# Tuning a minibinder against a mitochondrial inner membrane protease subunit

The starting design is a 68-residue minibinder that lays its strands and a helix against a mitochondrial inner membrane protease subunit from Pancrustacea.

Starting design: DLTVRPPVEDENGEKYVMVIYADEDDDGKLDISAEFFPAKDDSISDEEREEYLELAKLLIELADEVEI

Target: MNRITNVRIYARKCVGPSMEPTIYSDNIVFAEHLSAQFQKIKRGDIIITQSPFNPKHNICKRVIAIPGDKVRKGFFSQIVPKGHVWLEGDNKYNSFDSWNYGPVPQGLIRGRVVCRIWPLSQIKLLTNSTKSNV

The two are predicted to dock like this:
């Protein structure tokens, strides 16, 4: 019973600290395109997206909130607008994310991270499901 | 052409084998796909470890970066 059968996946080498301890710099991850293509990104997914502040770069963050969800920090709060997601790094001490640049249009999302595959000692599925969200 | 079958565990401790098919397309780029099967055993043979390391060398060299 397969969770992600014959799905085209791609590998990315991760650089930076913002997803620690889930993903460390120099980890290699596998990601799939289908969940983004069919707009089936869910709360808790780790995604790869074109950076909204630097269009030559792709970034990887966790979806914390989806349209209609409320995000709050101190006195600031915002409801995530339709067609957007709210992204945060797992490293709350060192992350440049939606607290800095706001909600991110879903059209910028390129894929959903499925697993860490390198190094061998850190291989792990990073999703609640091995299937694409489609 | 590589086929590797590393064991993998999800965040709940459920065990799978991930069957990775890696091939080079006509443009010299990696074409990767994967299947997941439930597994009872998370051991890896010396041969399976060697195949995994071969894939890792390719990925380290060829994979594009993503900022985290």
């Amino acid at each position: 019973m397969n969770r992600i059968t014959n799905v085209r996946i791609y590998a990315r080498k991760c650089v930076g600290p913002s997803m620690e301890p889930t993903i460390y710099s120099d980890n290699i991850v596998f990601a799939e395109h289908l969940s983004a293509q069919f707009q089936k990104i869910k709360r808790g997914d780790i995604i790869i997206t074109q950076s909204p502040f630097n269009p030559k770069h792709n970034i990887c963050k966790r979806v914390i909130a989806i349209p209609g969800d409320k995000v709050r920090k101190g006195f600031f709060s915002q409801i995530v607008p339709k067609g957007h997601v709210w992204l945060e790094g797992d490293n709350k001490y060192n992350s440049f994310d939606s607290w800095n640049y706001g909600p991110v249009p879903q059209g910028l999302i390129r894929g959903r991270v499925v697993c860490r595959i390198w190094p061998l000692s850190q291989i792990k599925l990073l999703t609640n499901s091995t299937k694409s969200n489609v | 052409d590589l086929t590797v079958r590393p064991p993998v565990e999800d965040e709940n401790g459920e065990k799978y084998v991930m069957v990775i098919y890696a091939d080079e397309d006509d443009d010299g780029k990696l074409d990767i796909s994967a299947e997941f099967f439930p597994a009872k055993d998370d051991s890896i043979s010396d041969e399976e470890r060697e195949e995994y390391l071969e894939l890792a060398k390719l990925l380290i060299e060829l994979a594009d970066e993503v900022e985290i």

Binder strands 1, 3 and 4 form backbone hydrogen bonds with the target, while strand 2 and the helix cover a hydrophobic patch around target Phe30, Ile117 and Trp118. Residues belong to the binder unless marked as the target's. All structures and outcomes here are computed predictions, and real binding may differ.

## Trial 1

What is the expected binding outcome of Glu35Asp in strand 3?

Result: Probably diminished binding. Glu35 only grazes target Ile4, Thr5 and Asn6, and the shorter aspartate no longer reaches the isoleucine. Losses elsewhere may matter more, including the hydrogen bond from Tyr52 to the backbone of target Leu120.

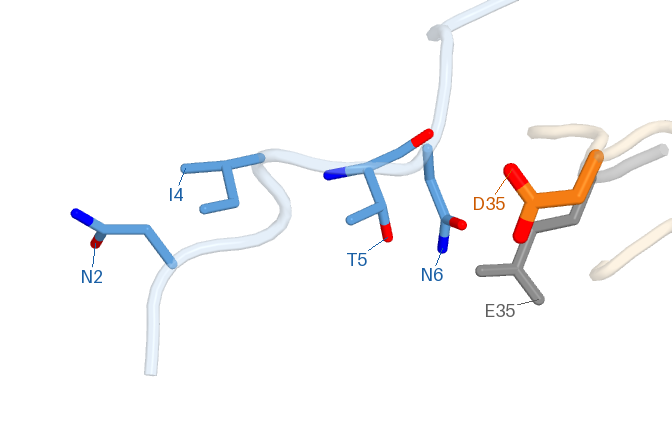
Glu35Asp beside target Ile4, Thr5 and Asn6, with the old side chain gray, the new one orange and target residues blue. The close-ups each come from a single predicted structure, whose polar contacts are dashed; some don't hold up in repeat predictions, and the text doesn't count them.

## Trial 2

If we introduce Ile32Leu in strand 3, should we expect the binder to improve?

Result: Yes, improvement is expected. Leucine keeps the backbone pairing and packing with target Ile9 but trades target Phe30 for Tyr10, and Ser33 gains a hydrogen bond to target Asn6. Branching farther from the backbone may fit this target strand better. This variant becomes the current lead.

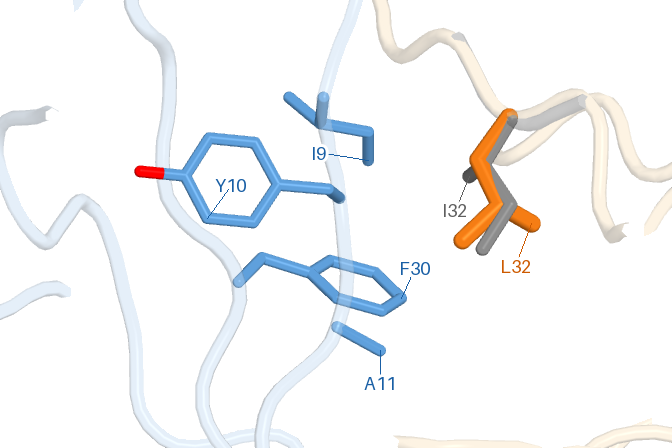
Ile32Leu with target Ile9, Tyr10 and Phe30.

## Trial 3

Do Glu9Lys, Tyr16Thr and Arg49Tyr together strengthen or weaken the complex?

Result: They are predicted to weaken it greatly, leaving no reliable pose. In the current lead, Glu9 pairs with the backbone of target Leu125, Tyr16 covers target Leu125 and Thr130, and Arg49 meets target Leu120. Losing the aromatic cover may hurt, but no substitution is isolated.

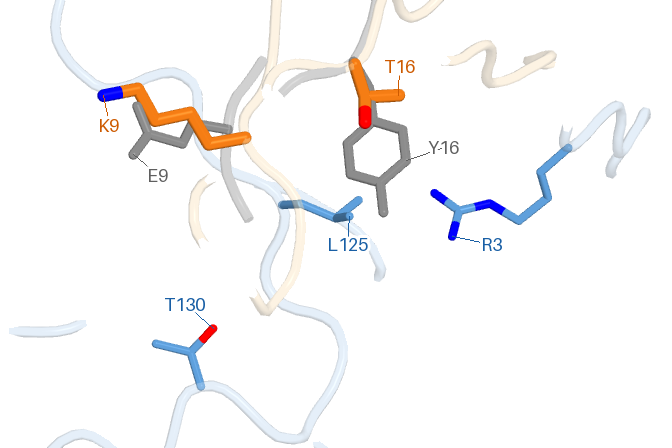
Tyr16Thr and Glu9Lys with target Arg3, Leu125 and Thr130.

## Trial 4

What is the expected binding outcome of Phe37Met with Val66Gly?

Result: Probably much diminished binding, with no dependable placement. Phe37 rests on target Ile4, while Val66 in strand 4 nestles among target Cys14, Ile48, Ile59 and Cys60. Glycine would empty that pocket and loosen the strand, a plausible cause, though Phe37Met may contribute.

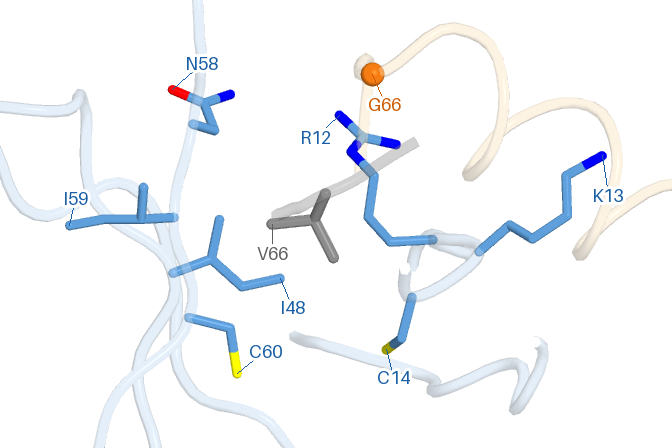
Val66Gly, laid onto the earlier design's pose, among target Cys14, Ile48, Ile59 and Cys60.

## Trial 5

Should we expect Ile20Val, Leu32Ala and Ala34His to improve the binder?

Result: No, expect a steep decline and an uncertain pose. Ile20 contacts target Phe30 and Ile117, while Leu32 and Ala34 pair with target Ile9 and Val7, respectively. Two smaller side chains probably sacrifice hydrophobic packing, and histidine may crowd the paired strands.

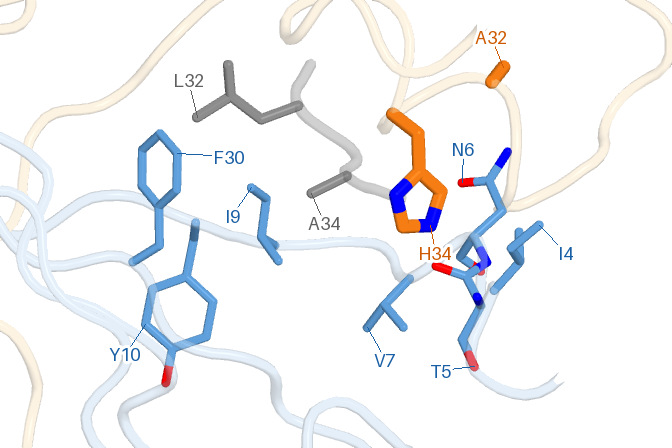
Leu32Ala and Ala34His, laid onto the earlier design's pose, with target Val7, Ile9 and Tyr10.

## Trial 6

Does the loop substitution Glu11Asp strengthen or weaken the complex?

Result: It weakens the modelled complex sharply. Glu11 merely brushes the target, whereas aspartate forms a salt bridge with target Lys124. However, Ile20, Leu32 and Phe36 lose their respective contacts with target Ile117, Tyr10 and Thr130. The new charge pair apparently cannot repay the lost packing.

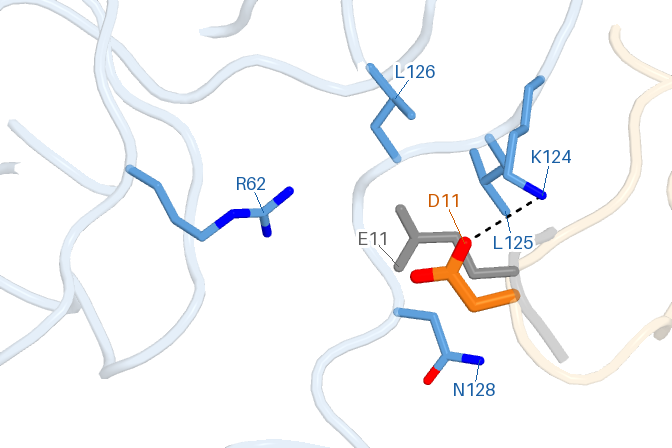
Glu11Asp near target Lys124, Leu125 and Leu126.

## Trial 7

What is the expected binding outcome of Ser33Ala in strand 3?

Result: Probably unchanged binding. Removing the hydroxyl costs the hydrogen bond to target Asn6, and alanine only skims target Val7 and Ile9. That bond therefore seems dispensable, and the current lead stays as it is.

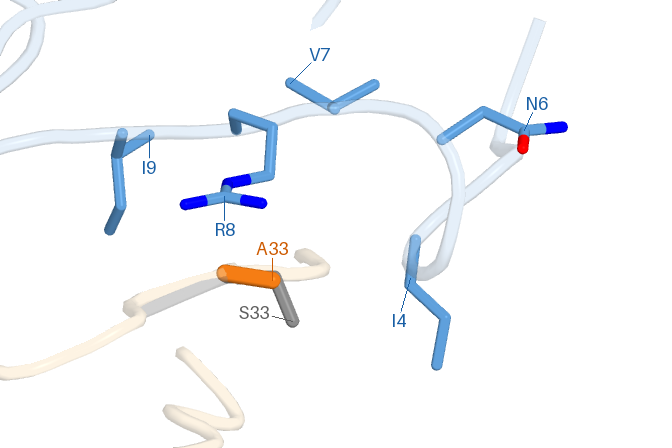
Ser33Ala beside target Asn6, Val7 and Ile9.

## Trial 8

If we introduce Phe36Tyr in strand 3, should we expect improvement?

Result: No, expect a large decline. Phenylalanine lies against target Val114, Leu125 and Thr130. Of these, tyrosine retains only the leucine, while picking up target Ile4. Its hydroxyl may be hard to bury in this largely nonpolar site, displacing the ring.

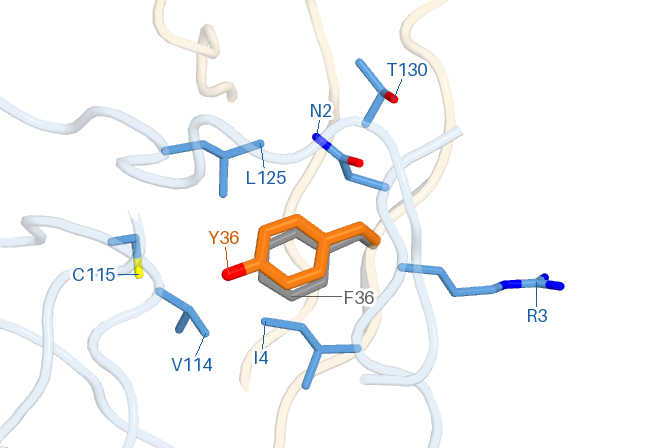
Phe36Tyr with target Ile4, Val114, Leu125 and Thr130.

## Trial 9

Do Leu59Lys and Ile68Leu strengthen or weaken the complex?

Result: They are predicted to weaken it severely, and no convincing pose emerges. Helix residue Leu59 covers target Ile28 and Phe30, while terminal Ile68 sits against target Cys14, Met19 and their neighbours. A charge on the hydrophobic patch is probably costly, although the terminal change could share the blame.

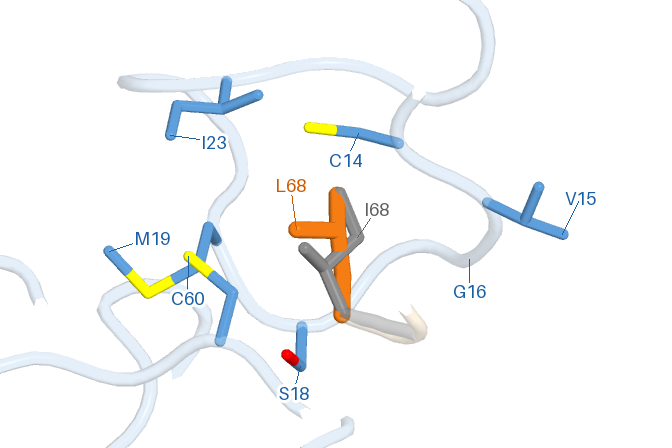
Ile68Leu with target Cys14, Met19, Ile23 and Cys60.

## Trial 10

What is the expected binding outcome of Arg49Leu with Ile68Val?

Result: Probably improved binding. Val68 gives up target Ile23 but keeps the other terminal contacts and adds backbone hydrogen bonding to target Ser18, perhaps because a smaller side chain lets the tail settle closer. In the helix, Leu49 retains little of arginine's contact with target Leu120. Neither substitution is tested alone, and both enter the current lead.

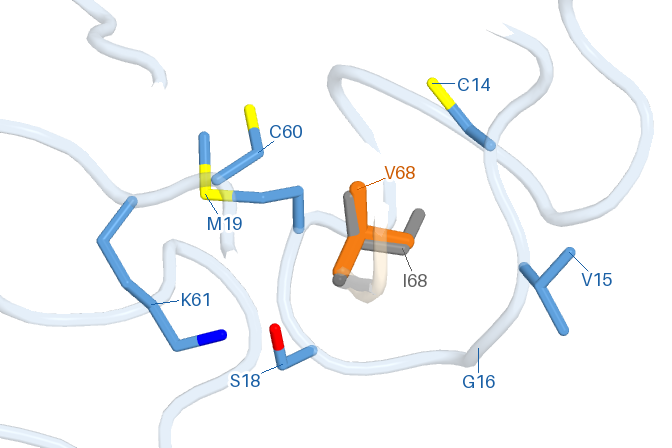
Ile68Val with target Cys14, Val15, Ser18 and Met19.

## Trial 11

Should we expect Glu11Asn, Met18Phe and Glu65Tyr to improve the binder?

Result: No, expect a large decline. Asn11 loses glutamate's packing against target Leu126 and its hydrogen bond to the backbone of target Thr127. Tyr65 adds target Lys13, and Phe18 reaches target Ile117 while Ile20 loses it. The bulkier rings may disturb the existing fit, but the three effects cannot be separated.

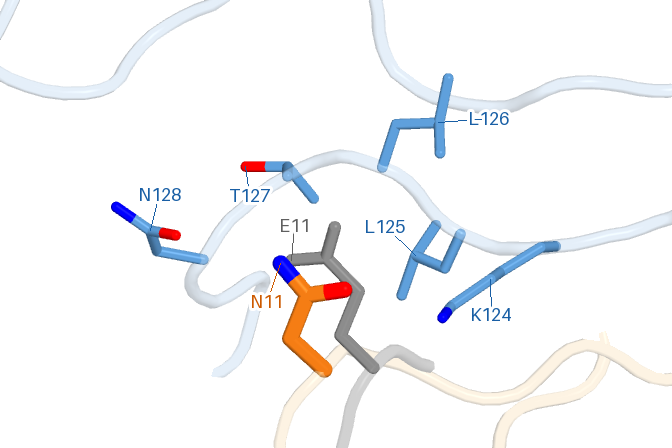
Glu11Asn near target Leu126, Thr127 and Asn128.

## Trial 12

Do the helix substitutions Ala56Ile and Ile60Gln strengthen or weaken the complex?

Result: They are expected to weaken it. Position 60 shifts from target Trp118 to Ile28. Ile56 gains target Ile117, but Ile20 and Tyr52 both lose that contact, and Tyr52 drops its hydrogen bond to target Leu120. Added bulk and polarity may together unseat the helix.

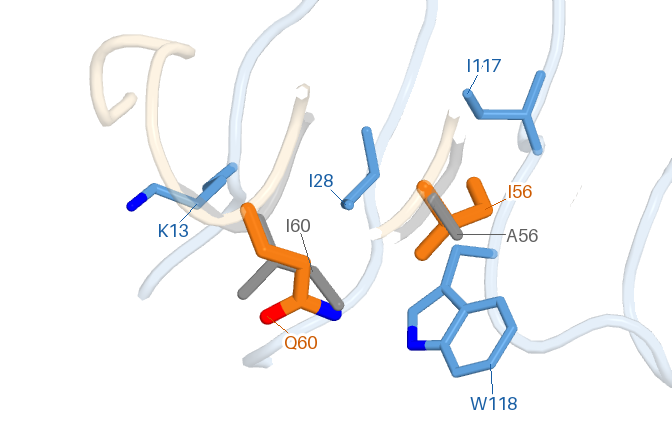
Ile60Gln and Ala56Ile with target Ile28, Ile117 and Trp118.

## Trial 13

What is the expected binding outcome of Ile60Gln with Asp64Pro?

Result: Probably much diminished binding. Gln60 still touches target Trp118 but loses the backbone hydrogen bond to target Lys13, and Tyr52 again loses its bond to target Leu120. Pro64 preserves aspartate's contacts in the loop, so the local contacts do not fully explain so large a drop.

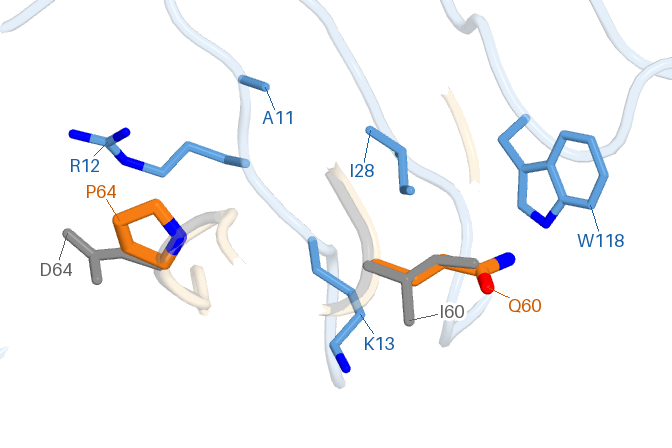
Asp64Pro and Ile60Gln with target Arg12, Lys13 and Trp118.

## Trial 14

If we introduce Pro6Val, Leu49Ile and Glu65Leu, should we expect improvement?

Result: Yes, improvement is expected. Val6 keeps proline's contact with target Ile123, Leu65 adds target Lys13 to its contact with target Val15, and Ile49 has no lasting target contact. Valine may suit strand 1 better than proline, and leucine may improve packing along strand 4, despite some contacts lost elsewhere. The credit cannot be divided, and all three join the current lead.

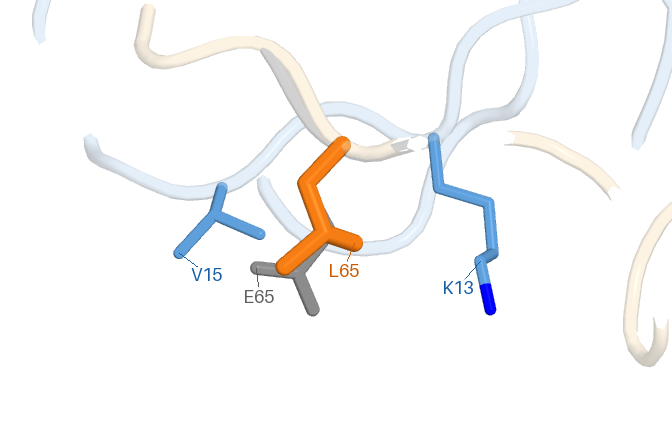
Glu65Leu beside target Lys13 and Val15.

## Trial 15

Do Asp10Glu and Ala63Leu strengthen or weaken the complex?

Result: They weaken the predicted complex. Position 10 still meets target Leu125, but Leu63 loses alanine's packing with target Ala11 and Arg12, and Ile60 loses its backbone bond to target Lys13. The loop before strand 4 may have room for only a small side chain here.

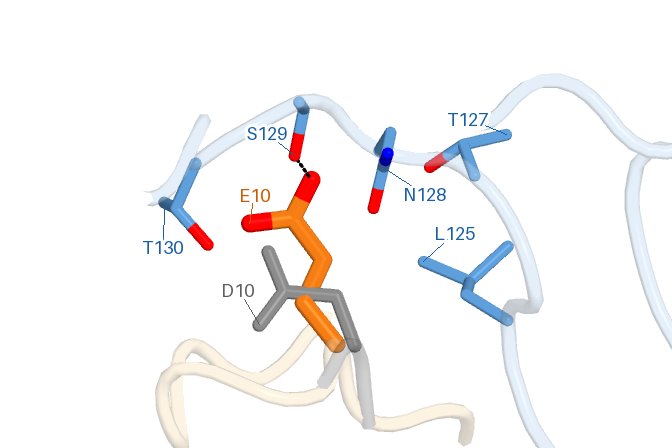
Asp10Glu near target Leu125, Thr127 and Thr130.

## Trial 16

What is the expected binding outcome of Asn12Gln, Leu32Phe and Ile60Gly?

Result: Probably far weaker binding. Position 12 stays peripheral, Phe32 keeps target Ile9 but loses target Tyr10, and Gly60 loses both target Trp118 and the bond to target Lys13. Met18 also leaves target Phe30. An oversized ring and a helix-loosening glycine could each contribute.

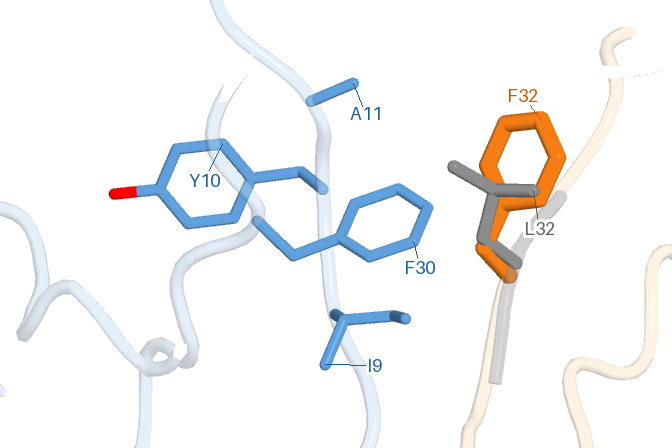
Leu32Phe with target Ile9, Tyr10 and Phe30.

## Trial 17

Should we expect the loop substitutions Asn12Asp and Asp64Glu to improve the binder?

Result: No, expect no meaningful change. Position 12 still only grazes target Asn128. Glu64 keeps aspartate's contacts and adds a salt bridge with target Arg12, which may earn little because water competes for both charges. Neither substitution is carried forward.

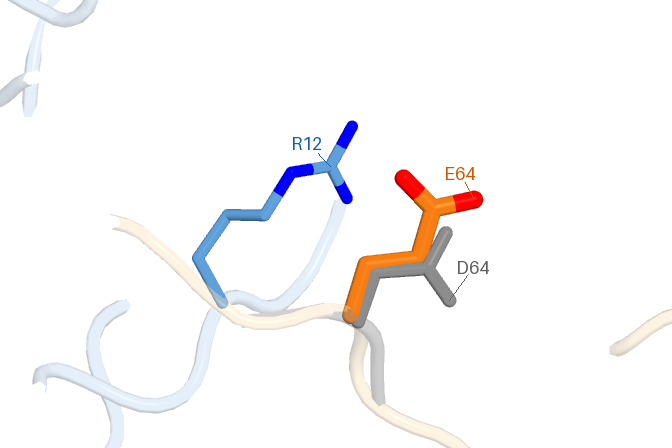
Asp64Glu beside target Arg12.

## What this target wants from a binder

The best design overall comes from trial 14 and is predicted to bind far better than the start. Relative to that start, it carries Pro6Val, Ile32Leu, Arg49Ile, Glu65Leu and Ile68Val.

Final design: DLTVRVPVEDENGEKYVMVIYADEDDDGKLDLSAEFFPAKDDSISDEEIEEYLELAKLLIELADLVEV

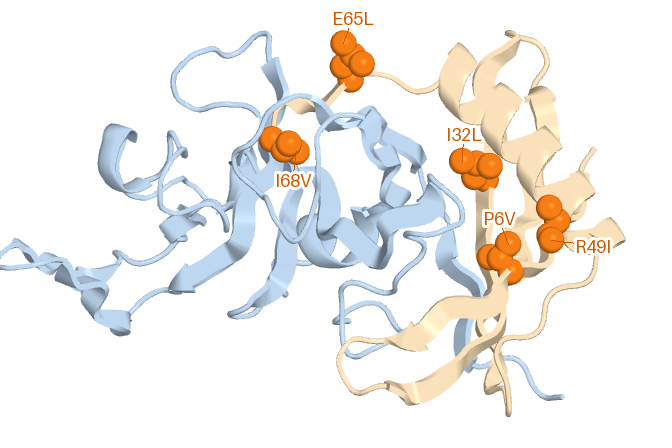
The final complex, with the target pale blue, the binder pale orange and side chains that differ from the start as orange spheres.

The predictions favor backbone pairing supported by closely fitted hydrophobic side chains. In strand 3, they prefer leucine to isoleucine at position 32, against target Ile9 and Tyr10, and phenylalanine to tyrosine at 36, against target Val114 and Leu125. Single substitutions support both choices.

Evidence elsewhere comes mostly from combined substitutions and is less certain. It favors a small Ala63 followed by aliphatic Leu65, Val66 and Val68 along target residues 11 to 19. Over the patch around target Phe30, Ile117 and Trp118, it favors keeping nonpolar Met18, Ile20, Ala56, Leu59 and Ile60, with Tyr52 hydrogen bonding to the target backbone. Near target Ile123 to Leu126, it supports Val6, the full reach of Glu11 and an aromatic Tyr16.

The predictions discourage placing glycine, charge or polar groups at hydrophobic packing positions, and enlarging side chains that already fit. New salt bridges bring no predicted gain in these trials, so preserving the packing comes first.